Substitutions in a nanobody against a DUF192 protein

The target was a DUF192 domain-containing protein from Haloarcula vallismortis.

Target sequence: MTVTEERLVLQLPEERVVTEKAETFYEKLKGLRFRSSGKMFFDLGKVARTMVDTVFVYDDLYLYFLDEDMTVVERKCLPPNRFYTPETGYRFLLESFEDLNLEEGDEVNVELPGLSGFAVAQHG

Starting nanobody, numbered sequentially rather than by an antibody scheme: EVQLVESGGGLVQPGGSLRLSCAASGRTSSILAVGWFRQAPGQEREFVALIIFTLGSTDYSDSAKGRFTISRDNAKNTVYLQMNSLKPEDTGVYFCAATLVGDNRGPYWGQGTQVTVSS

Predicted complex (target, then binder):
Amino acid sequence: MTVTEERLVLQLPEERVVTEKAETFYEKLKGLRFRSSGKMFFDLGKVARTMVDTVFVYDDLYLYFLDEDMTVVERKCLPPNRFYTPETGYRFLLESFEDLNLEEGDEVNVELPGLSGFAVAQHG
Amino acid sequence: EVQLVESGGGLVQPGGSLRLSCAASGRTSSILAVGWFRQAPGQEREFVALIIFTLGSTDYSDSAKGRFTISRDNAKNTVYLQMNSLKPEDTGVYFCAATLVGDNRGPYWGQGTQVTVSS
């Protein structure tokens, strides 16, 4: 039996949210295209100023760019069918069709049942 | 407005090939991207392939990667989907859709073309 976990619980300053997690190459390319609702969390694996886009995204999309400490370094609301390159390097991206009321400097924490802090493993 | 007409569908044996065409008319110079989607009976429409005109980039679903190629002929205002190594699970109605630069509305859809892969 194989169980694939594609969701995360994130602790934001004012609320807990459940987001999808993009893990495979396809999930990262697809993102929230062809949708008008939901949230998706991406790990780039490194700090970069990778361009994002909303091509074939069906509604305005809130983008929260996070550094390696999962602190918001930039936010942007992008209409459908646009391109954007963030001003600051980031490692993680949280996309949401709902405004999560995150501002620069806010911290986001990953919550795992019974494994608080475990997502930051030092060795394989 | 943009109108899209798909063609090139048909019946093919497993392992065979088909080339679908998506012919665009109307305000074709405003097209930002074209995607191919498919829908089997009782299933939701699923993404197959995407070409973004301004970047020249292409993307594919996992099921299409390595077997399908999306391409564009600007002179004919046509986007193609070359489908090789077809399998019965590729059976469905194939739709193309276009989205326009700066347009906040939903995409423009074609009418669909049937692809049937059966021995």

Nothing here was measured; all structures and outcomes are computed predictions.

With valine in place of Asp59, the binder was predicted to hold the target more tightly. Both side chains at this CDR2 position rested against the target's Leu29, in a helix, although the binder's Phe47 lost contact with target Tyr26 after the swap. A small hydrocarbon probably suited the neighbouring leucine better than a carboxylate, which is costly to shield from water. This variant became the parent sequence.

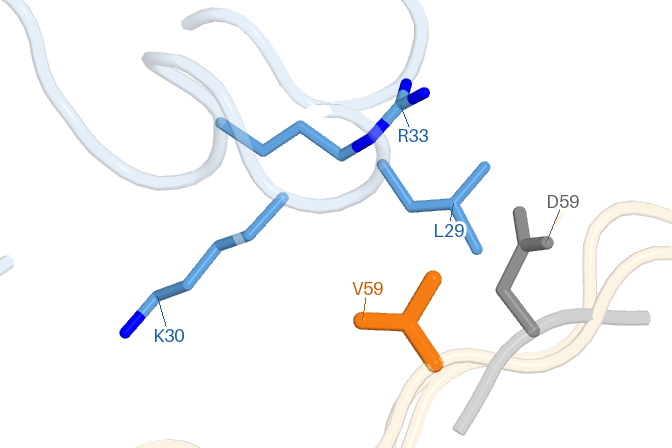
Valine (orange) in place of the binder's Asp59 (gray), with target residues Leu29, Lys30 and Arg33 in blue. Each close-up shows one of several predicted models, with close polar atoms joined by dashes; the description keeps to bonds found in a majority of the models.

The variant with phenylalanine in place of Ile52 was one to drop, with weaker modelled binding. In CDR2, the ring kept isoleucine's contact with target Val55 and also reached Arg33, but the binder's Leu55 came away from target Phe83. The extra bulk may have nudged the loop out of position.

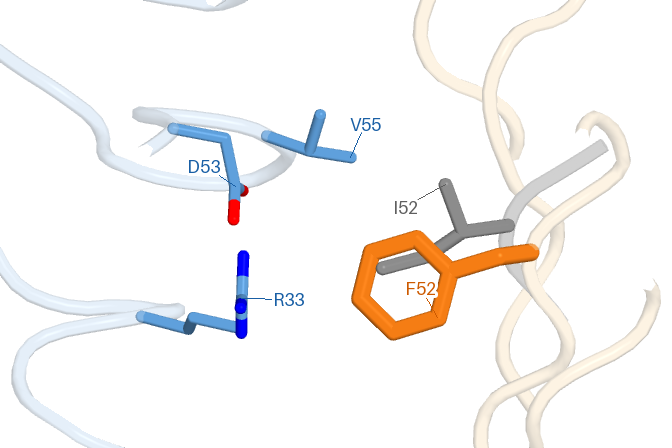
Phenylalanine in place of Ile52, with target Arg33, Asp53 and Val55.

The variant with methionine in place of Ala97 was expected to bind far less avidly than the parent sequence. This alanine at the base of CDR3 had sat against the target's Phe56, and with methionine no reliable complex emerged. Most likely the long side chain claimed space the target's ring needed.

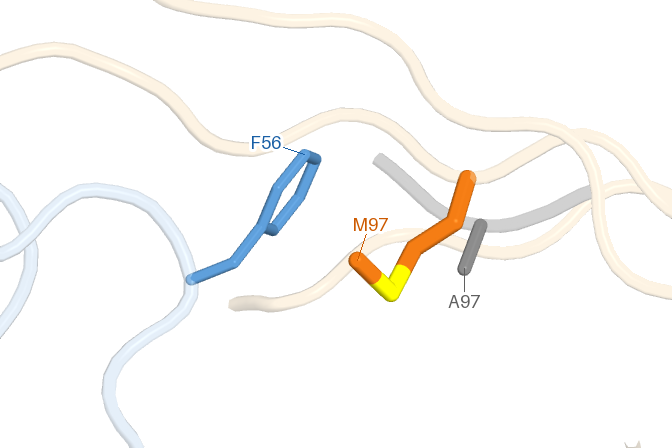
Methionine in place of Ala97, with target Phe56.

With aspartate in place of Leu32 and isoleucine in place of Gly35, both in CDR1, predicted binding fell sharply. Leu32 had nestled against target Val55, Asn81 and Phe83, while Gly35 had only grazed target Phe56. The variant could not be placed with confidence. A charge in a largely nonpolar patch and crowding near the target's ring were both plausible causes, and this pair could not separate them.

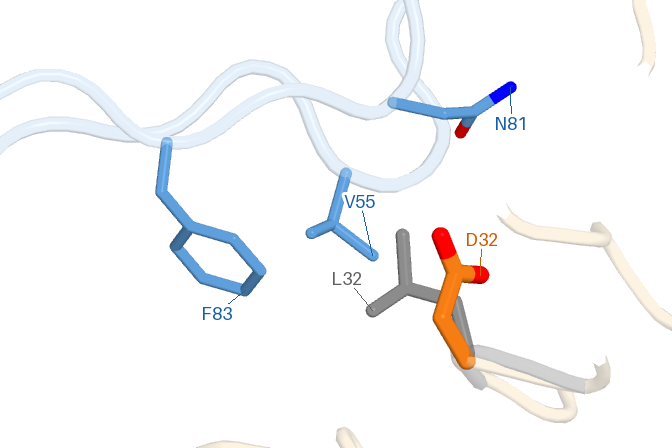
Aspartate in place of Leu32, with the variant laid onto the earlier design's pose beside target Val55, Asn81 and Phe83.

The variant with proline in place of Asp103 was discarded, as its computed binding was far worse. Asp103 in CDR3 had made a backbone hydrogen bond to the target's Asn81, and the variant had no dependable binding mode. Proline lacks an amide hydrogen and restricts backbone angles, so it may have disrupted that bond or the loop shape supporting it.

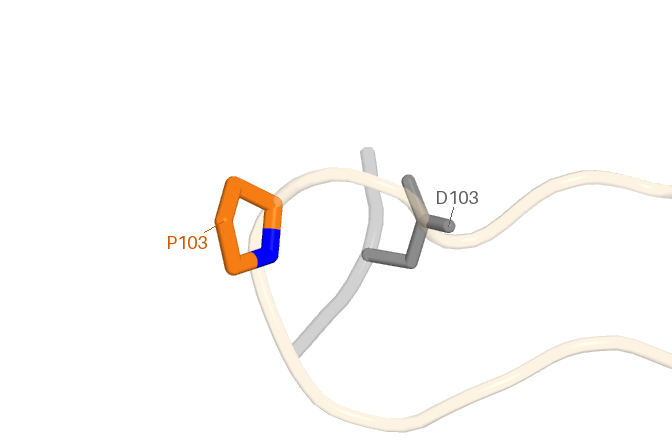
Proline in place of Asp103, with the variant superimposed on the earlier design's pose.

The variant with isoleucine in place of Leu50 and serine in place of Pro107 was predicted to bind much less avidly than the parent sequence. Leu50 in CDR2 and Pro107 in CDR3 had both bordered target Phe56, and the proline also met target Tyr58. No trustworthy arrangement was found afterwards. Altered branching at one site or the loss of a rigid ring at the other could have spoiled the fit.

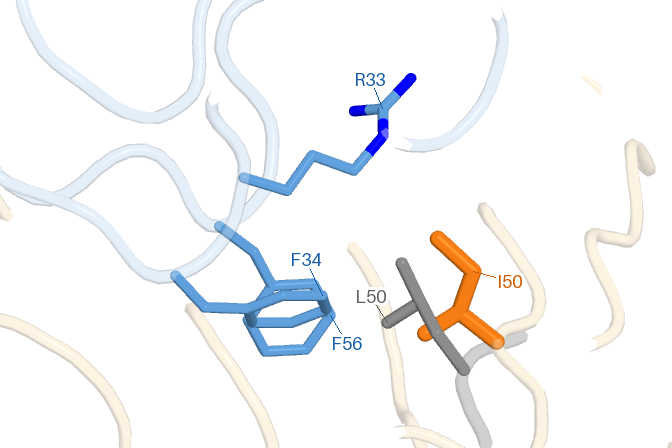
Isoleucine in place of Leu50, with target Arg33, Phe34 and Phe56.

With alanine in place of Leu50 and glutamine in place of Leu55, the binder's modelled grip was far looser. Ala50 still reached target Phe56, but Gln55 only brushed target Met51, where leucine had covered both Met51 and Phe83. The binder's Ala97 also lost target Phe56, and its Thr99 lost a hydrogen bond to target Asn81. Stripping nonpolar surface from CDR2 seemed to unsettle CDR3 too, though neither substitution could be blamed alone.

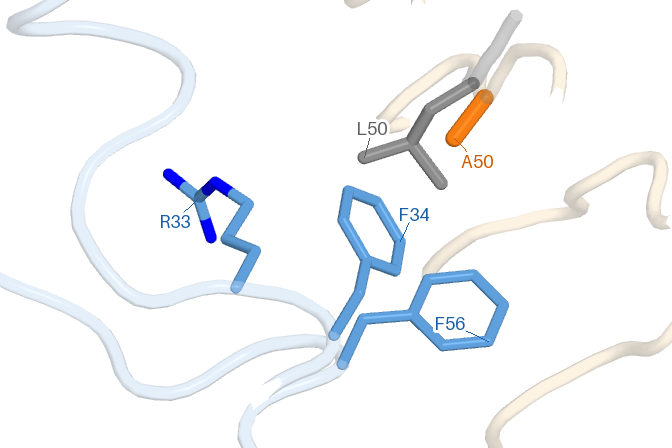
Alanine in place of Leu50, with target Arg33, Phe34 and Phe56.

The variant with methionine in place of Thr54 brought no real gain or loss in predicted binding. This CDR2 threonine had scarcely reached the target's Phe83, whereas methionine lay against it. The cost of ordering a flexible side chain may have cancelled the added contact. The parent sequence kept threonine.

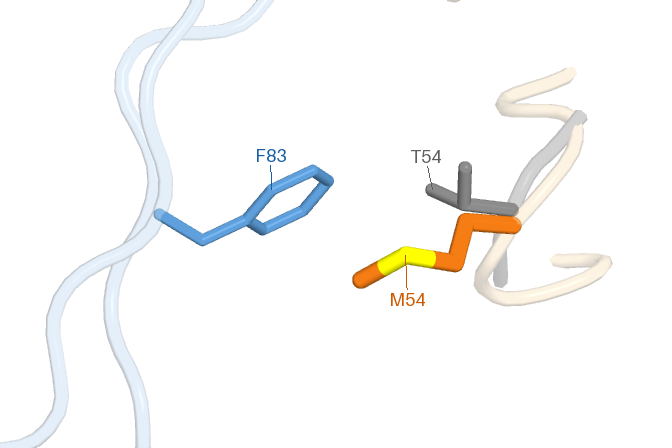
Methionine in place of Thr54, with target Phe83.

The variant with phenylalanine in place of Leu55 and glutamate in place of Gly102 was expected to bind more avidly than the parent sequence. Phe55 kept the contacts with target Met51 and Phe83, both good partners for an aromatic ring. In CDR3, glycine had only skimmed target Asn81 and Arg82, while Glu102 made a backbone-to-backbone hydrogen bond with the former and leaned on the latter, where opposite charges may have helped. Either substitution or both could have supplied the gain, and both entered the parent sequence.

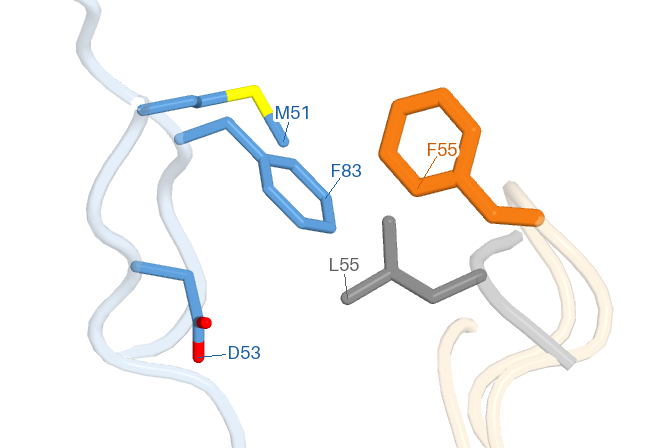
Phenylalanine in place of Leu55, with target Met51, Asp53 and Phe83.

With leucine in place of Asp103, the binder was computed to hold on about as tightly as before. The backbone hydrogen bond to target Asn81 survived, though the binder's framework Phe37 lost a contact with target Phe56. Together with the proline result, this suggested that the backbone mattered more here than the side chain. Aspartate stayed.

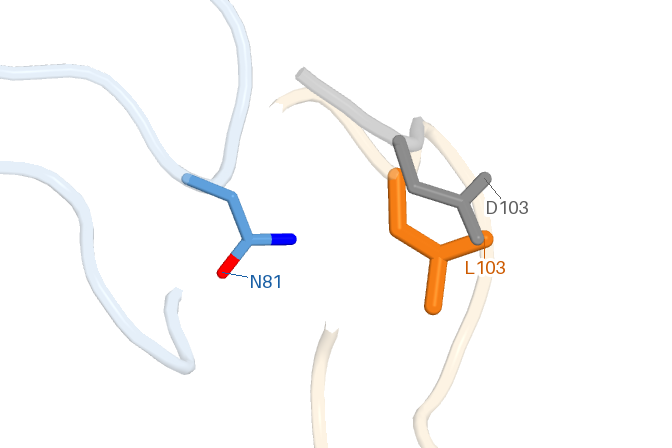
Leucine in place of Asp103, with target Asn81.

The variant with glutamine in place of Asn104 was dropped for weaker predicted binding. The CDR3 asparagine had hydrogen-bonded to the target's Arg82, whereas glutamine made only glancing contact with target Pro79, Pro80 and Arg82. The two share an amide group, so the extra methylene probably put it out of register.

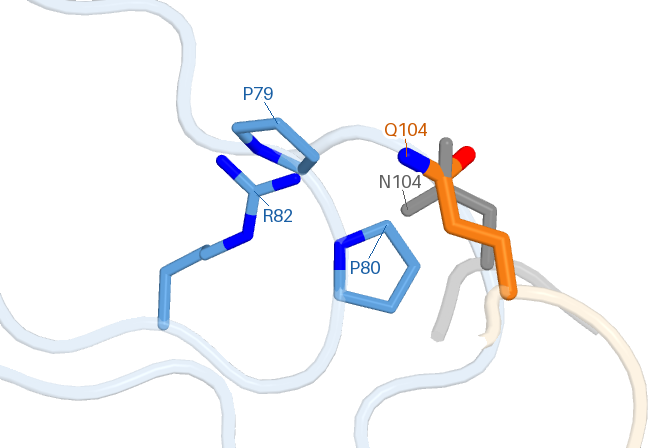
Glutamine in place of Asn104, with target Pro79, Pro80 and Arg82.

The variant with serine in place of Leu32 was modelled as far less avid than the parent sequence. Leucine's contacts with target Val55, Asn81 and Phe83 vanished, and serine found no lasting partner. The binder's Glu102 also lost its backbone bond to target Asn81, and a new contact between its Ile52 and target Phe83 did not compensate. Leu32 looked like a hydrophobic anchor that also helped keep CDR3 seated.

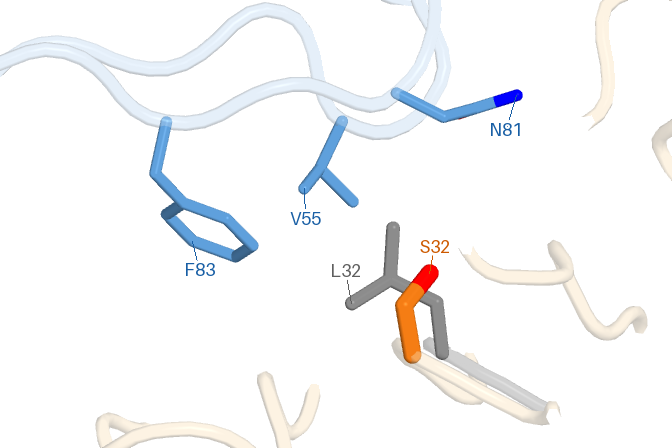
Serine in place of Leu32, with target Val55, Asn81 and Phe83.

With isoleucine in place of Glu102, the binder was predicted to bind less tightly. The backbone bond to target Asn81 and the packing against target Arg82 dwindled to faint contacts, and the binder's Asn104 lost its hydrogen bond to that arginine. A beta-branched, uncharged residue may have suited neither the loop's shape nor its positive neighbour.

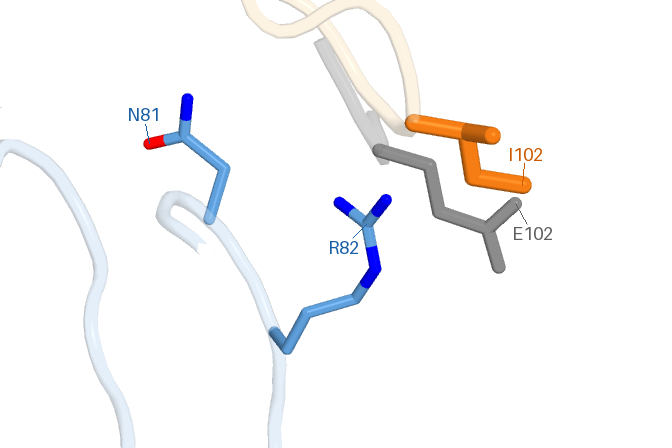
Isoleucine in place of Glu102, with target Asn81 and Arg82.

The variant with isoleucine in place of Thr99 was set aside, with much poorer computed binding. Isoleucine kept this CDR3 threonine's contacts with target Phe56 and Asn81 and added Val55, but the binder's Glu102 lost its backbone bond to target Asn81. Threonine had itself hydrogen-bonded to that asparagine in earlier models, so a larger side chain with no hydroxyl may have disturbed a polar spot.

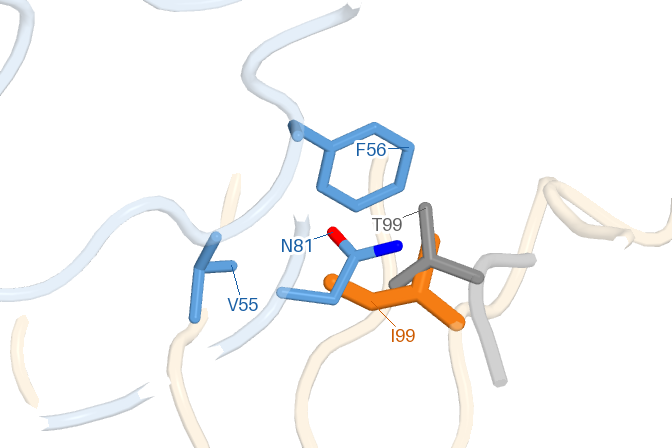
Isoleucine in place of Thr99, with target Val55, Phe56 and Asn81.

The variant with leucine in place of Ile52 and arginine in place of Leu100 was expected to bind less avidly than the parent sequence. Leu52 kept target Val55 and added Arg33, while CDR3 position 100 hardly met target Asn81 either way. The binder's Leu50 and Val59 gained target Phe34 and Lys30 respectively, but its Phe37 lost target Phe56 and its Phe55 lost target Phe83. That echoed the earlier phenylalanine at position 52, which also reached Arg33 as position 55 left Phe83, although a part for Arg100 could not be excluded.

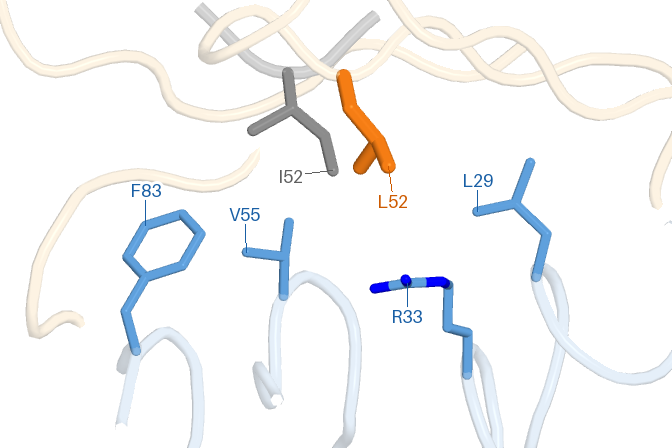
Leucine in place of Ile52, with target Leu29, Arg33, Val55 and Phe83.

With valine in place of Ala33, predicted binding was far weaker. This CDR1 alanine had lain against the target's Phe56, and the variant gave no convincing complex. As at binder position 97, there seemed to be room for a methyl group and little more.

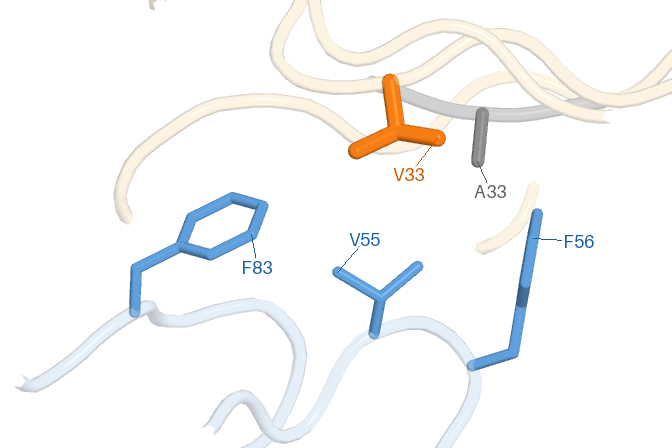
Valine in place of Ala33, with target Val55, Phe56 and Phe83.

The variant with glycine in place of Leu32 and isoleucine in place of Val59 was rejected, its modelled binding being far worse. Ile59 kept target Leu29 and added Tyr26, but glycine held none of leucine's contacts with target Val55, Asn81 and Phe83. Given the serine result, losing Leu32 was the likelier cause, and the worth of Ile59 remained open.

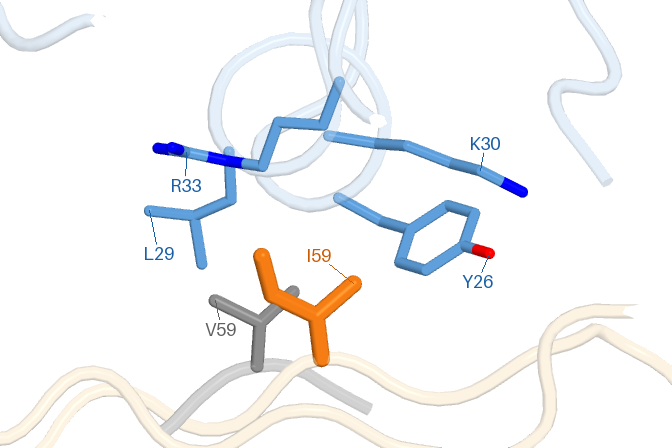
Isoleucine in place of Val59, with target Tyr26, Leu29, Lys30 and Arg33.

The variant with alanine in place of Gly35 was predicted to bind more avidly than the parent sequence. Glycine had barely reached target Phe56, while alanine pressed against both Phe34 and Phe56, although the binder's Phe37 gave up its contact with the latter. The methyl group probably filled a small gap beside the two rings. The isoleucine tried here earlier may have been too big, but it had come with the loss of Leu32. Alanine was kept.

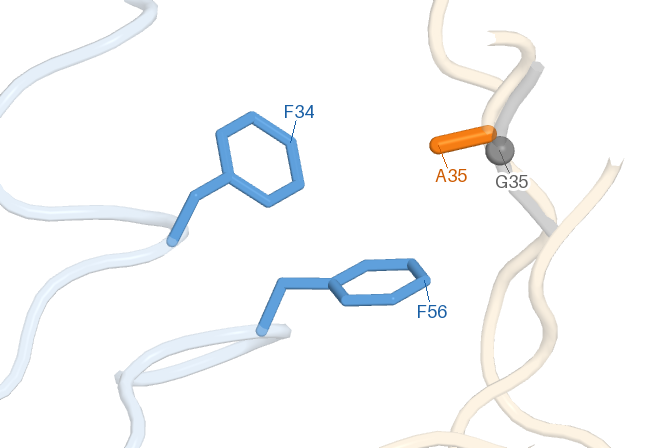
Alanine in place of Gly35, with target Phe34 and Phe56.

The best design overall carried Ala35, Phe55, Val59 and Glu102. It had a confidently modelled interface and was predicted to bind far better than the starting nanobody.

Final sequence: EVQLVESGGGLVQPGGSLRLSCAASGRTSSILAVAWFRQAPGQEREFVALIIFTFGSTVYSDSAKGRFTISRDNAKNTVYLQMNSLKPEDTGVYFCAATLVEDNRGPYWGQGTQVTVSS

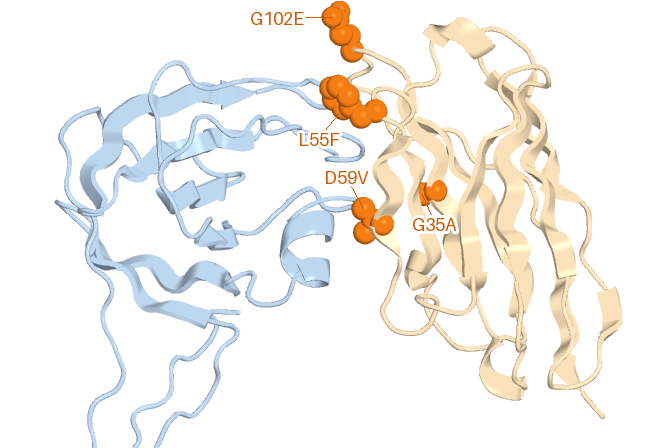
The whole final complex, with the target in pale blue, the binder in pale orange and the side chains that differ from the start as orange spheres.

Taken together, the predictions favored a snug, mostly nonpolar pocket for the target's Phe56, lined by the binder's Ala33, Ala35, Leu50, Ala97, Thr99 and Pro107. Alanine did better than glycine at 35 and better than the larger residues tried at 33 and 97, while Leu50 and Pro107 were only changed in pairs. Across target Met51, Val55 and Phe83, the models favored hydrophobic binder residues: Leu32 above all, Ile52, and a large nonpolar side chain at 55. Valine suited binder position 59 beside target Leu29, with framework Phe37 and Phe47 covering target Phe34 nearby.

At target Asn81 and Arg82, the predictions favored a precisely placed, more polar CDR3, with threonine at 99, glutamate at 102, a backbone free to hydrogen-bond at 103 and asparagine at 104. They argued against extra bulk at binder positions 33, 97 and 99, small or polar residues at 32, proline at 103, and new contacts that came at the expense of existing hydrogen bonds.